Client: My target is a DUF4326 domain-containing protein from Micromonospora, possibly a single domain of it: MTATTTLPKRIQRRRVKGWRKPANTVIVDRTSHYGNPFKIADAIANGFADNEHDARKACLTAFDEWLDGEDDYSSVEPERRQRILDDLHLLAGKDLACPCAPGDPCHGDSLILRAAHLVVKAVTA

My starting binder is this nanobody: QLQLVESGGGLVQAGGSMRLSCAASRNIIRYLVGWHRQAPGKQRELVAKIGGERTDYADSVKGRFTISRDNTKNTVYLQMNSLKVEDTAVYYCAAQAHPYAPEYWGQGTQVTVSS

A model of the two together, with the target as the first chain:
């Protein structure tokens, strides 16, 4: 409880020897079901973005629209989408770890905001 | 559910110009949008595409065709200059939100270039 009273933040998961997941942290990269299915490399390869920065923005937008239930994404991993929505409350108050550098657009930021919104909605309902 | 409607086709003399429009039923700023064409007896081919700020063209139309977007009108254009008889085809607009998403297609518009 007290370890999580600060605002949740995104933590960079490092791929170096000795890195360990901090307490009160959930991994949200592709090794977990919270991962973003919209790959940066695919966005570039298929012409949706010209560079990594713009591809990250495009993939984050697609992630958000996917979770929002936009018709364009109805066939994209629908069971995993539902699992994320079902488990979103478990992310409330926790730091989220992914490989993205600090300051880069990342689906982890979206998950933090969405989990926080669930808490606000539940309190005001 | 995204609907695309092409317009602007017709008959034009070789060497002339024509602009095609692809009107979308909603905002398409994040979509990859392409113009394709199918000549009689031939396979449909990509002519031009626009995604973000990137445009790409088939070699056969480079320097003659320009794809552009007006996001306030949800419309993508194909400006075709220096038209050749070989450009005669039905032109289709297609849009895709992401590589894993389905493509949406318009019904097509006929372009006929006479010599």
């Amino acid at each position: 409880m007290t370890a999580t009273t600060t605002l949740p933040k995104r933590i960079q998961r490092r791929r170096v020897k000795g890195w360990r997941k901090p307490a009160n942290t959930v991994i949200v990269d592709r090794t977990s079901h919270y991962g973003n299915p919209f790959k940066i490399a695919d966005a570039i390869a298929n012409g949706f973005a010209d560079n990594e920065h713009d591809a990250r923005k495009a993939c984050l937008t697609a992630f958000d629209e996917w979770l929002d239930g936009e018709d364009d994404y109805s066939s994209v991993e629908p069971e995993r989408r539902q699992r994320i929505l079902d488990d979103l409350h478990l992310l409330a108050g926790k730091d989220l770890a992914c490989p993205c550098a600090p300051g880069d657009p990342c689906h982890g930021d979206s998950l933090i905001l969405r989990a926080a919104h669930l808490v606000v909605k539940a309190v005001t309902a | 559910q995204l609907q695309l409607v092409e317009s602007g086709g017709g008959l034009v003399q070789a060497g002339g110009s024509m602009r095609l429009s692809c009107a979308a039923s909603r905002n398409i700023i994040r979509y990859l949008v392409g113009w394709h064409r199918q000549a009689p007896g031939k396979q449909r081919e990509l002519v031009a595409k626009i995604g973000g700020e990137r445009t790409d063209y088939a070699d056969s139309v480079k320097g003659r065709f320009t794809i552009s977007r007006d996001n306030t009108k949800n419309t993508v254009y194909l400006q075709m200059n220096s038209l050749k008889v070989e450009d005669t085809a039905v032109y289709y607009c297609a849009a895709q939100a992401h590589p894993y998403a389905p493509e949406y297609w318009g019904q097509g518009t006929q372009v006929t270039v006479s010599s």

What is the site like?

Consultant: It combines helices and loops, with the target's aromatic Phe38, Phe48 and Tyr73 among acidic residues such as Asp42, Asp50, Glu65 and Asp72. All three of the binder's CDR loops reach it. Numbering is sequential along each chain, not by an antibody scheme. The structures and binding effects are all model predictions, so experiments might show something different.

Client: What happens if binder Tyr31 goes to Ser?

Consultant: Predicted affinity stays about the same, so the starting design remains the parent sequence, the best so far and the basis for the next variant. In CDR1, tyrosine lies against target Asp72 and hydrogen-bonds to it, whereas serine makes no lasting contact. Other contacts rearrange and may compensate.

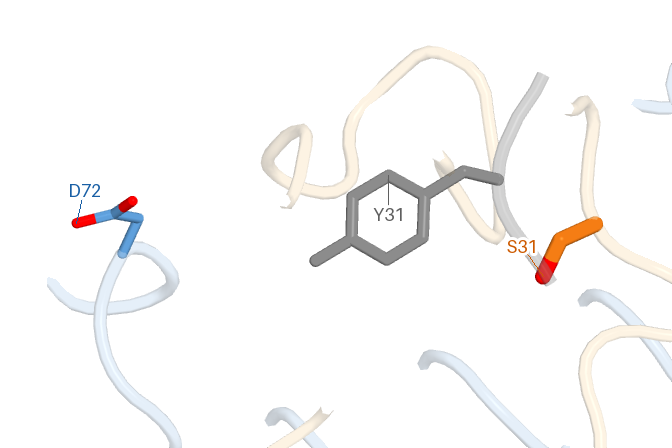
Binder Tyr31 to Ser near target Asp72, with the old side chain gray, the new one orange and the target blue. The close-ups each come from a single predicted structure, whose polar contacts are dashed; only those that persist from model to model count as bonds in the text.

Client: And Gly51 to Gln together with His98 to Val?

Consultant: Predicted affinity decreases, and neither mutation is kept. In the parent sequence, Gly51 in CDR2 grazes target Gly47, while His98 in CDR3 rests on target Phe38 and Ala62. The variant cannot be placed reliably on the target, so its contacts are unknown, and neither mutation can be blamed alone.

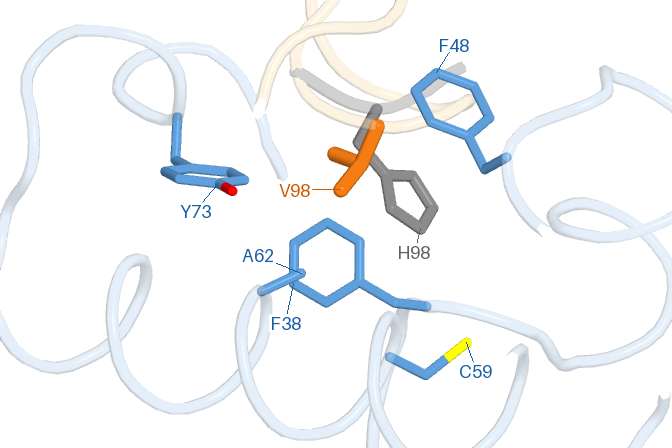
Binder His98 to Val, with target Phe38, Phe48, Cys59, Ala62 and Tyr73.

Client: What about His98 to Phe?

Consultant: Predicted affinity increases greatly, and this becomes the parent sequence. Phenylalanine keeps histidine's contacts with target Phe38 and Ala62 and adds Ala43 and Cys59. These largely nonpolar surroundings probably suit a larger hydrophobic ring better than a polar one. Binder Pro102 also settles against target Tyr73.

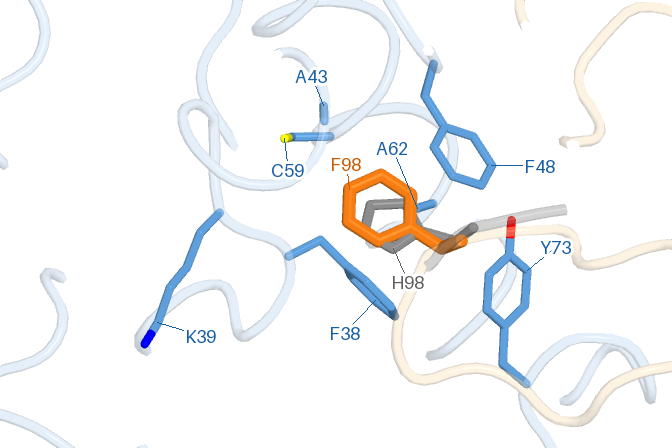
Binder His98 to Phe, with target Phe38, Ala43, Cys59 and Ala62.

Client: How does Tyr100 to Lys fare?

Consultant: There is little change in predicted affinity, and Tyr100 stays. This CDR3 tyrosine touches target Phe38 and hydrogen-bonds to Asp42, while lysine only brushes target Ser75 and Val76. A new hydrogen bond from binder Tyr104 to target Asp71 may offset the loss.

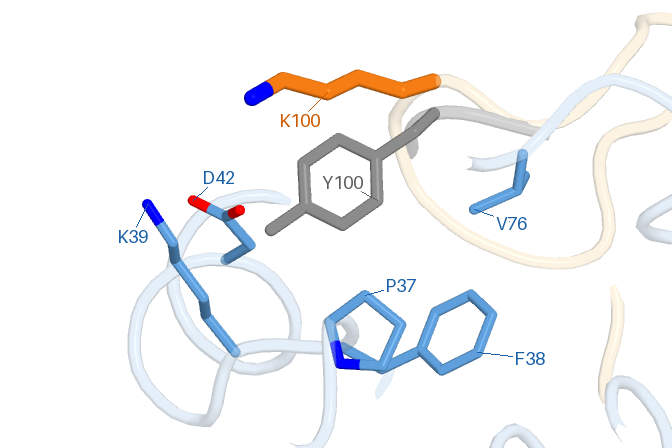
Binder Tyr100 to Lys, with target Phe38, Asp42 and Val76.

Client: And Arg54 to Lys, in CDR2?

Consultant: Predicted affinity holds roughly level, so the parent sequence stands. Both residues lie against target Gly47 and hydrogen-bond to the backbone of Ile44. Lysine also reaches the backbone of target Ala45, to no evident benefit. Either long, positive side chain seems to serve.

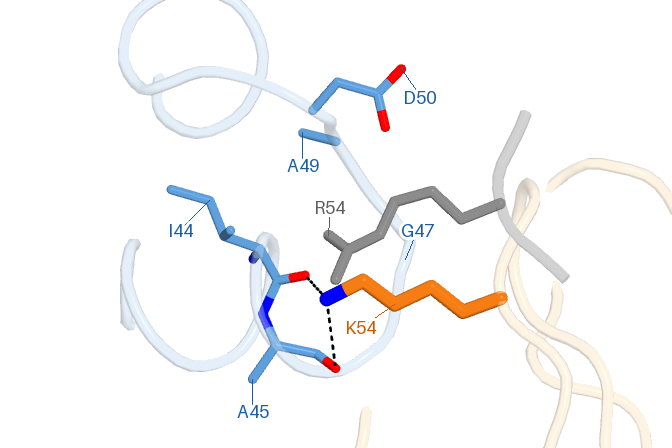
Binder Arg54 to Lys, with target Ile44, Ala45, Gly47 and Asp50.

Client: Suppose Arg26 to Trp is paired with Tyr100 to Phe?

Consultant: Predicted affinity decreases sharply, and both are dropped. Tryptophan cannot form the salt bridge between Arg26, in CDR1, and target Asp72, and phenylalanine lacks tyrosine's hydroxyl for hydrogen bonding to target Asp42. However, no dependable arrangement emerges for this complex, so the cause is uncertain.

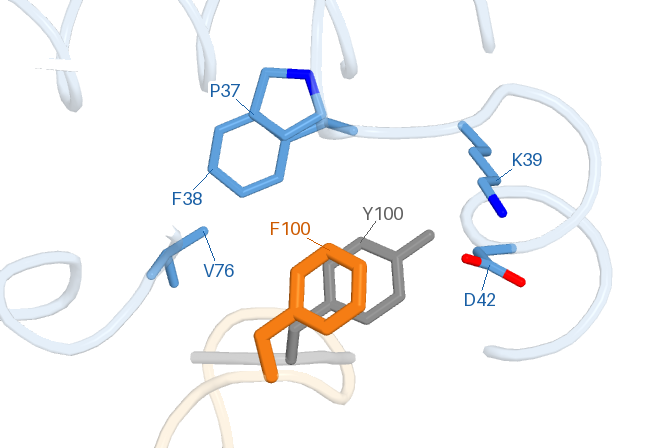
Binder Tyr100 to Phe, with target Phe38, Lys39 and Asp42.

Client: What about Leu32 to Met with Pro102 to Asp?

Consultant: Predicted affinity increases, and both join the parent sequence. In CDR1, methionine keeps leucine's contact with target Phe48 and extends to Gly47. In CDR3, proline simply rests on target Tyr73, whereas aspartate also hydrogen-bonds to target Ser74 and Ser75 and makes a backbone-to-backbone hydrogen bond with Asp72. Binder Arg54 gains a salt bridge to target Asp50 too. This variant alone cannot divide the credit between the mutations.

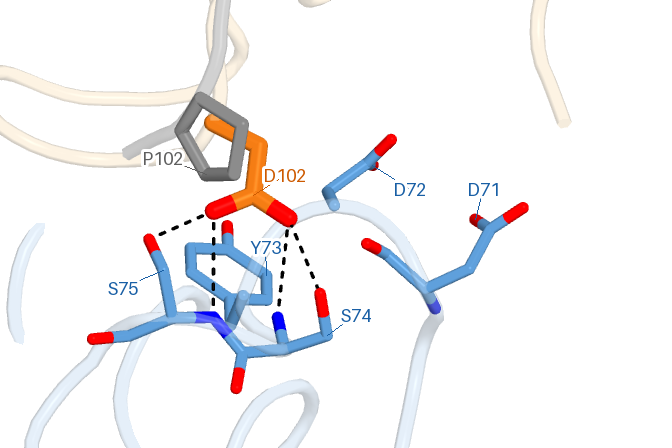
Binder Pro102 to Asp, with target Asp72, Tyr73, Ser74 and Ser75.

Client: What does Tyr31 to Pro do?

Consultant: It leaves predicted affinity essentially unchanged and is not adopted. Like serine, proline gives up tyrosine's hydrogen bond and packing with target Asp72, which suggests that those contacts contribute little.

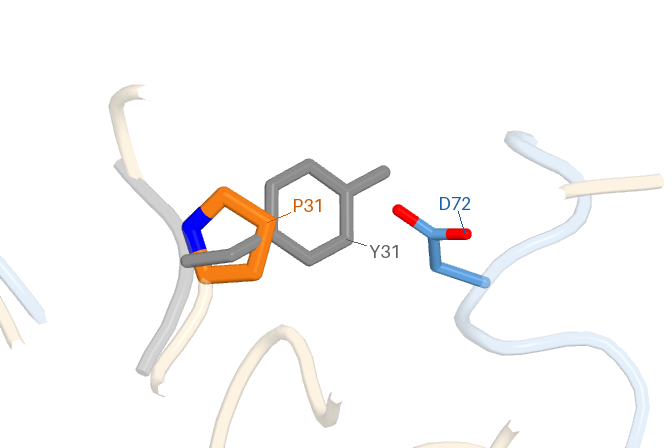
Binder Tyr31 to Pro, with target Asp72.

Client: And Ala97 to Leu, in CDR3?

Consultant: This mutation increases predicted affinity and is carried forward. Both residues sit against target Asp72 and Tyr73, so leucine may simply cover that surface more fully. Next door, binder Phe98 gains contact with target Phe48, although binder Pro99 loses target Asn46 and binder Tyr104 loses a hydrogen bond to the target's Asp72 backbone.

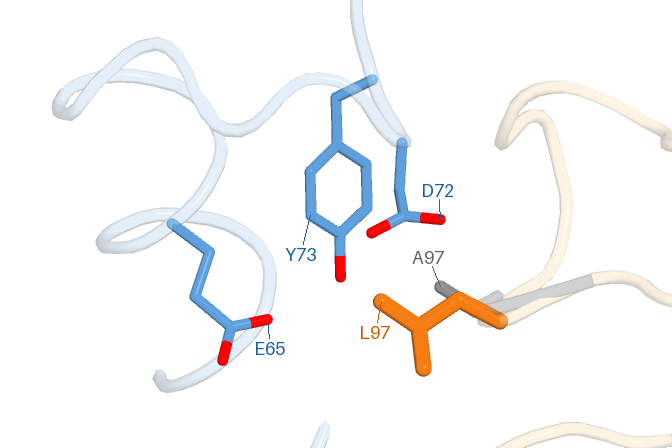
Binder Ala97 to Leu, with target Glu65, Asp72 and Tyr73.

Client: What if Asp102 goes back to Pro?

Consultant: Predicted affinity decreases, so Asp102 stays. Proline only skims target Asp72 and Ser75, and it has neither a backbone NH to donate nor a polar side chain, so the hydrogen bonds to that loop disappear. Since binder Met32 is still present, this variant shows that position 102 matters in itself.

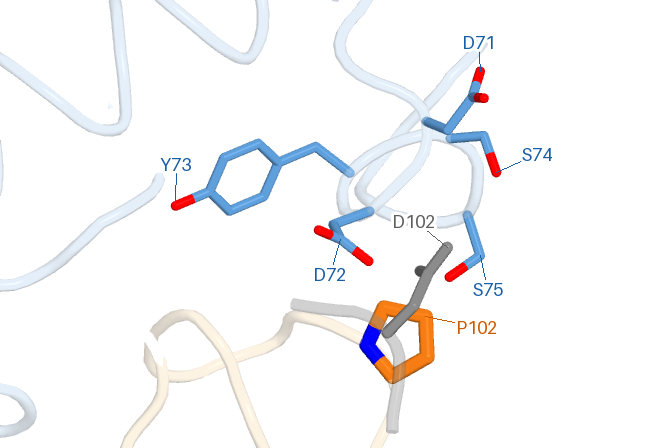
Binder Asp102 to Pro, with target Asp72, Tyr73, Ser74 and Ser75.

Client: And Asp102 to Glu?

Consultant: Predicted affinity hardly moves, and the parent sequence keeps aspartate. Glutamate loses the hydrogen bonds to target Ser74 and Ser75 but retains the backbone bond with Asp72. That bond, shared by both acids and missing with proline, is probably the more important one.

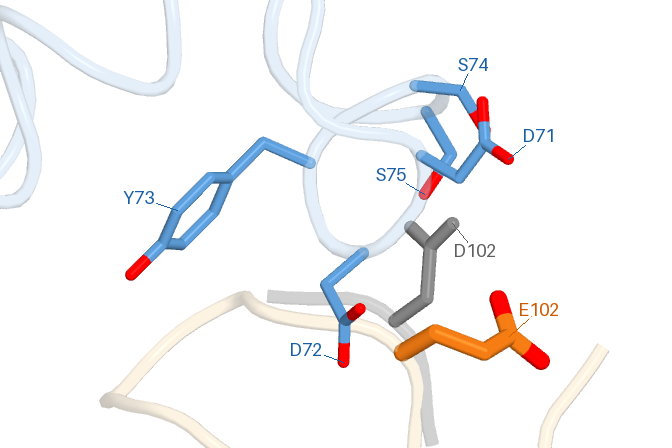
Binder Asp102 to Glu, with target Asp72, Tyr73, Ser74 and Ser75.

Client: How about Met32 to Val?

Consultant: With valine, predicted affinity decreases, so methionine is retained. Valine still meets target Phe48 but no longer Gly47. Methionine's longer, flexible side chain presumably follows this loop better than a short, branched one.

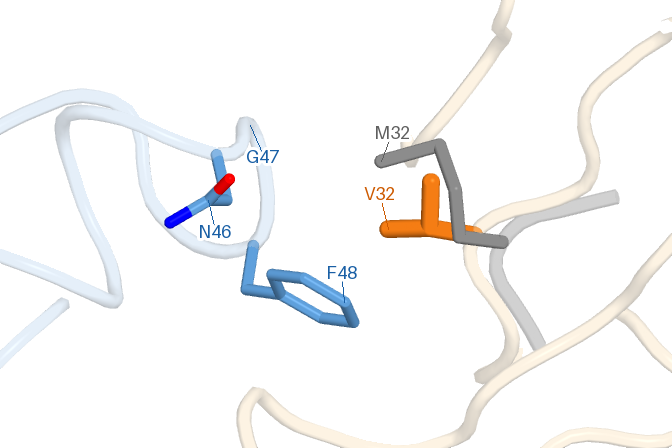
Binder Met32 to Val, with target Asn46, Gly47 and Phe48.

Client: What comes of Lys49 to Arg?

Consultant: Predicted affinity is much the same, and Lys49 remains. From CDR2, either residue hydrogen-bonds to the backbone of target Asn46, so arginine's larger charged group appears to add nothing.

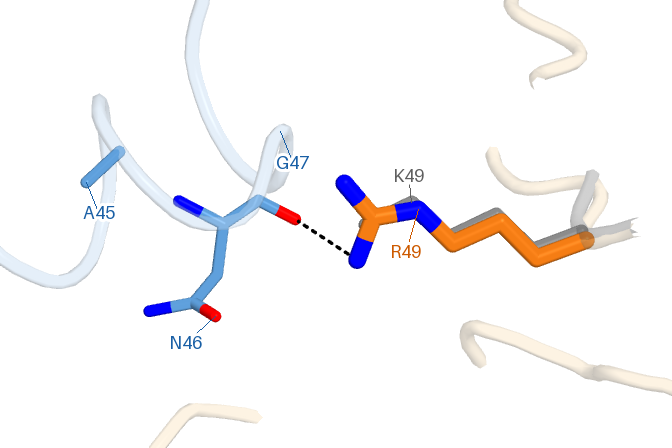
Binder Lys49 to Arg, with target Ala45, Asn46 and Gly47.

Client: And Gly51 to Phe?

Consultant: Predicted affinity increases, making this the parent sequence. Glycine has no persistent contact here, whereas phenylalanine lies against target Phe48, plausibly burying more nonpolar surface. Shifts elsewhere may help: binder Phe98 reaches target Tyr73, which binder Asp102 releases, and binder Arg54 hydrogen-bonds to the backbone of target Gly47.

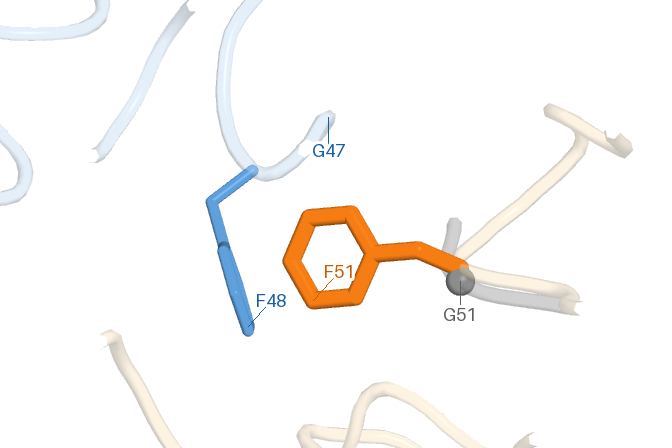
Binder Gly51 to Phe, with target Gly47 and Phe48.

Client: What happens with Phe98 to Thr?

Consultant: The mutation decreases predicted affinity and is not kept. The ring touches target Phe38, Ala43, Phe48, Ala58, Cys59, Ala62 and Tyr73, of which threonine retains only Phe38. A small, polar side chain probably leaves this hydrophobic pocket underfilled.

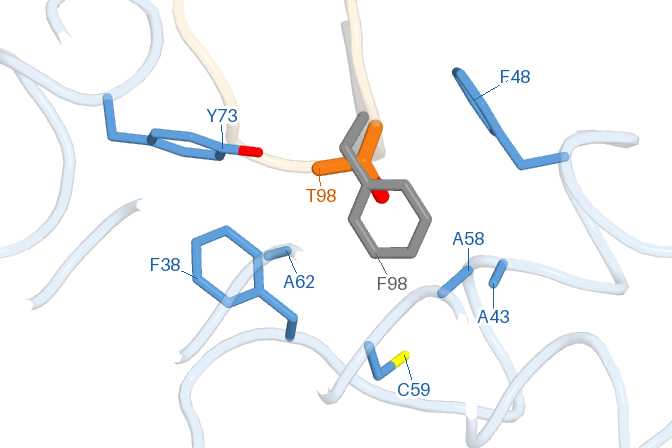
Binder Phe98 to Thr, with target Phe38, Ala43, Phe48, Ala58, Cys59, Ala62 and Tyr73.

Client: And Arg26 to Tyr?

Consultant: Predicted affinity is about level, so Arg26 stays. The salt bridge to target Asp72 goes, and tyrosine forms no stable contact in its place. The bridge therefore seems dispensable, and its loss alone is unlikely to explain the earlier result for Arg26 to Trp with Tyr100 to Phe.

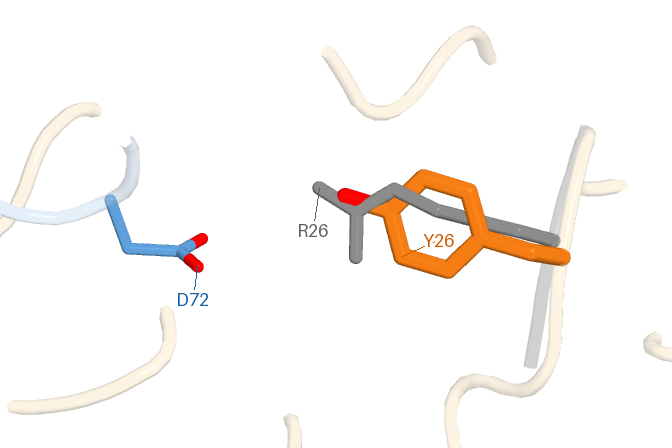
Binder Arg26 to Tyr, with target Asp72.

Client: Which design comes out best overall?

Consultant: The one carrying Leu32 to Met, Gly51 to Phe, Ala97 to Leu, His98 to Phe and Pro102 to Asp. Its predicted affinity is far above the starting design's, and its interface is modelled with confidence. Its sequence is: QLQLVESGGGLVQAGGSMRLSCAASRNIIRYMVGWHRQAPGKQRELVAKIFGERTDYADSVKGRFTISRDNTKNTVYLQMNSLKVEDTAVYYCAAQLFPYADEYWGQGTQVTVSS

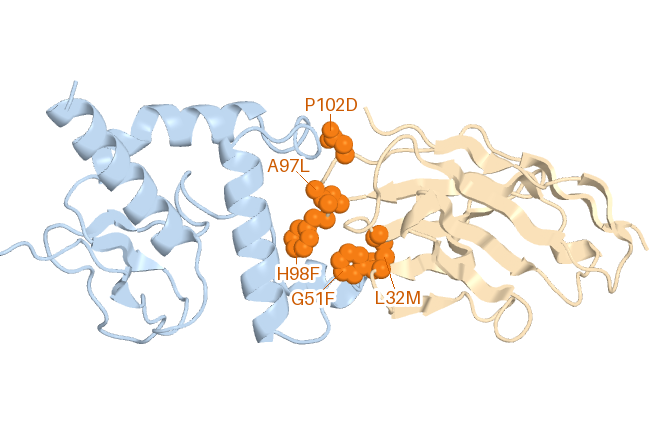
The whole final complex, with the target pale blue, the binder pale orange and the side chains that differ from the start as orange spheres.

Client: So what does this target want from a binder?

Consultant: Above all, the predictions favor a large hydrophobic ring at binder position 98, filling the pocket around target Phe38, Ala43, Cys59 and Ala62. They also favor nonpolar bulk nearby: binder Met32 and Phe51 against target Phe48, and binder Leu97 against target Asp72 and Tyr73. At binder position 102, either Asp or Glu serves, probably by preserving the backbone hydrogen bond to target Asp72.

Binder positions 26, 31, 49, 54 and 100 each tolerate the single mutations tried, though at 49 and 54 those all keep the positive charge. The predictions argue against small or polar residues at 98, valine at 32 and proline at 102. They also disfavor pairing Gln51 with Val98, or Trp26 with Phe100, although each mutation's share in those losses is unresolved.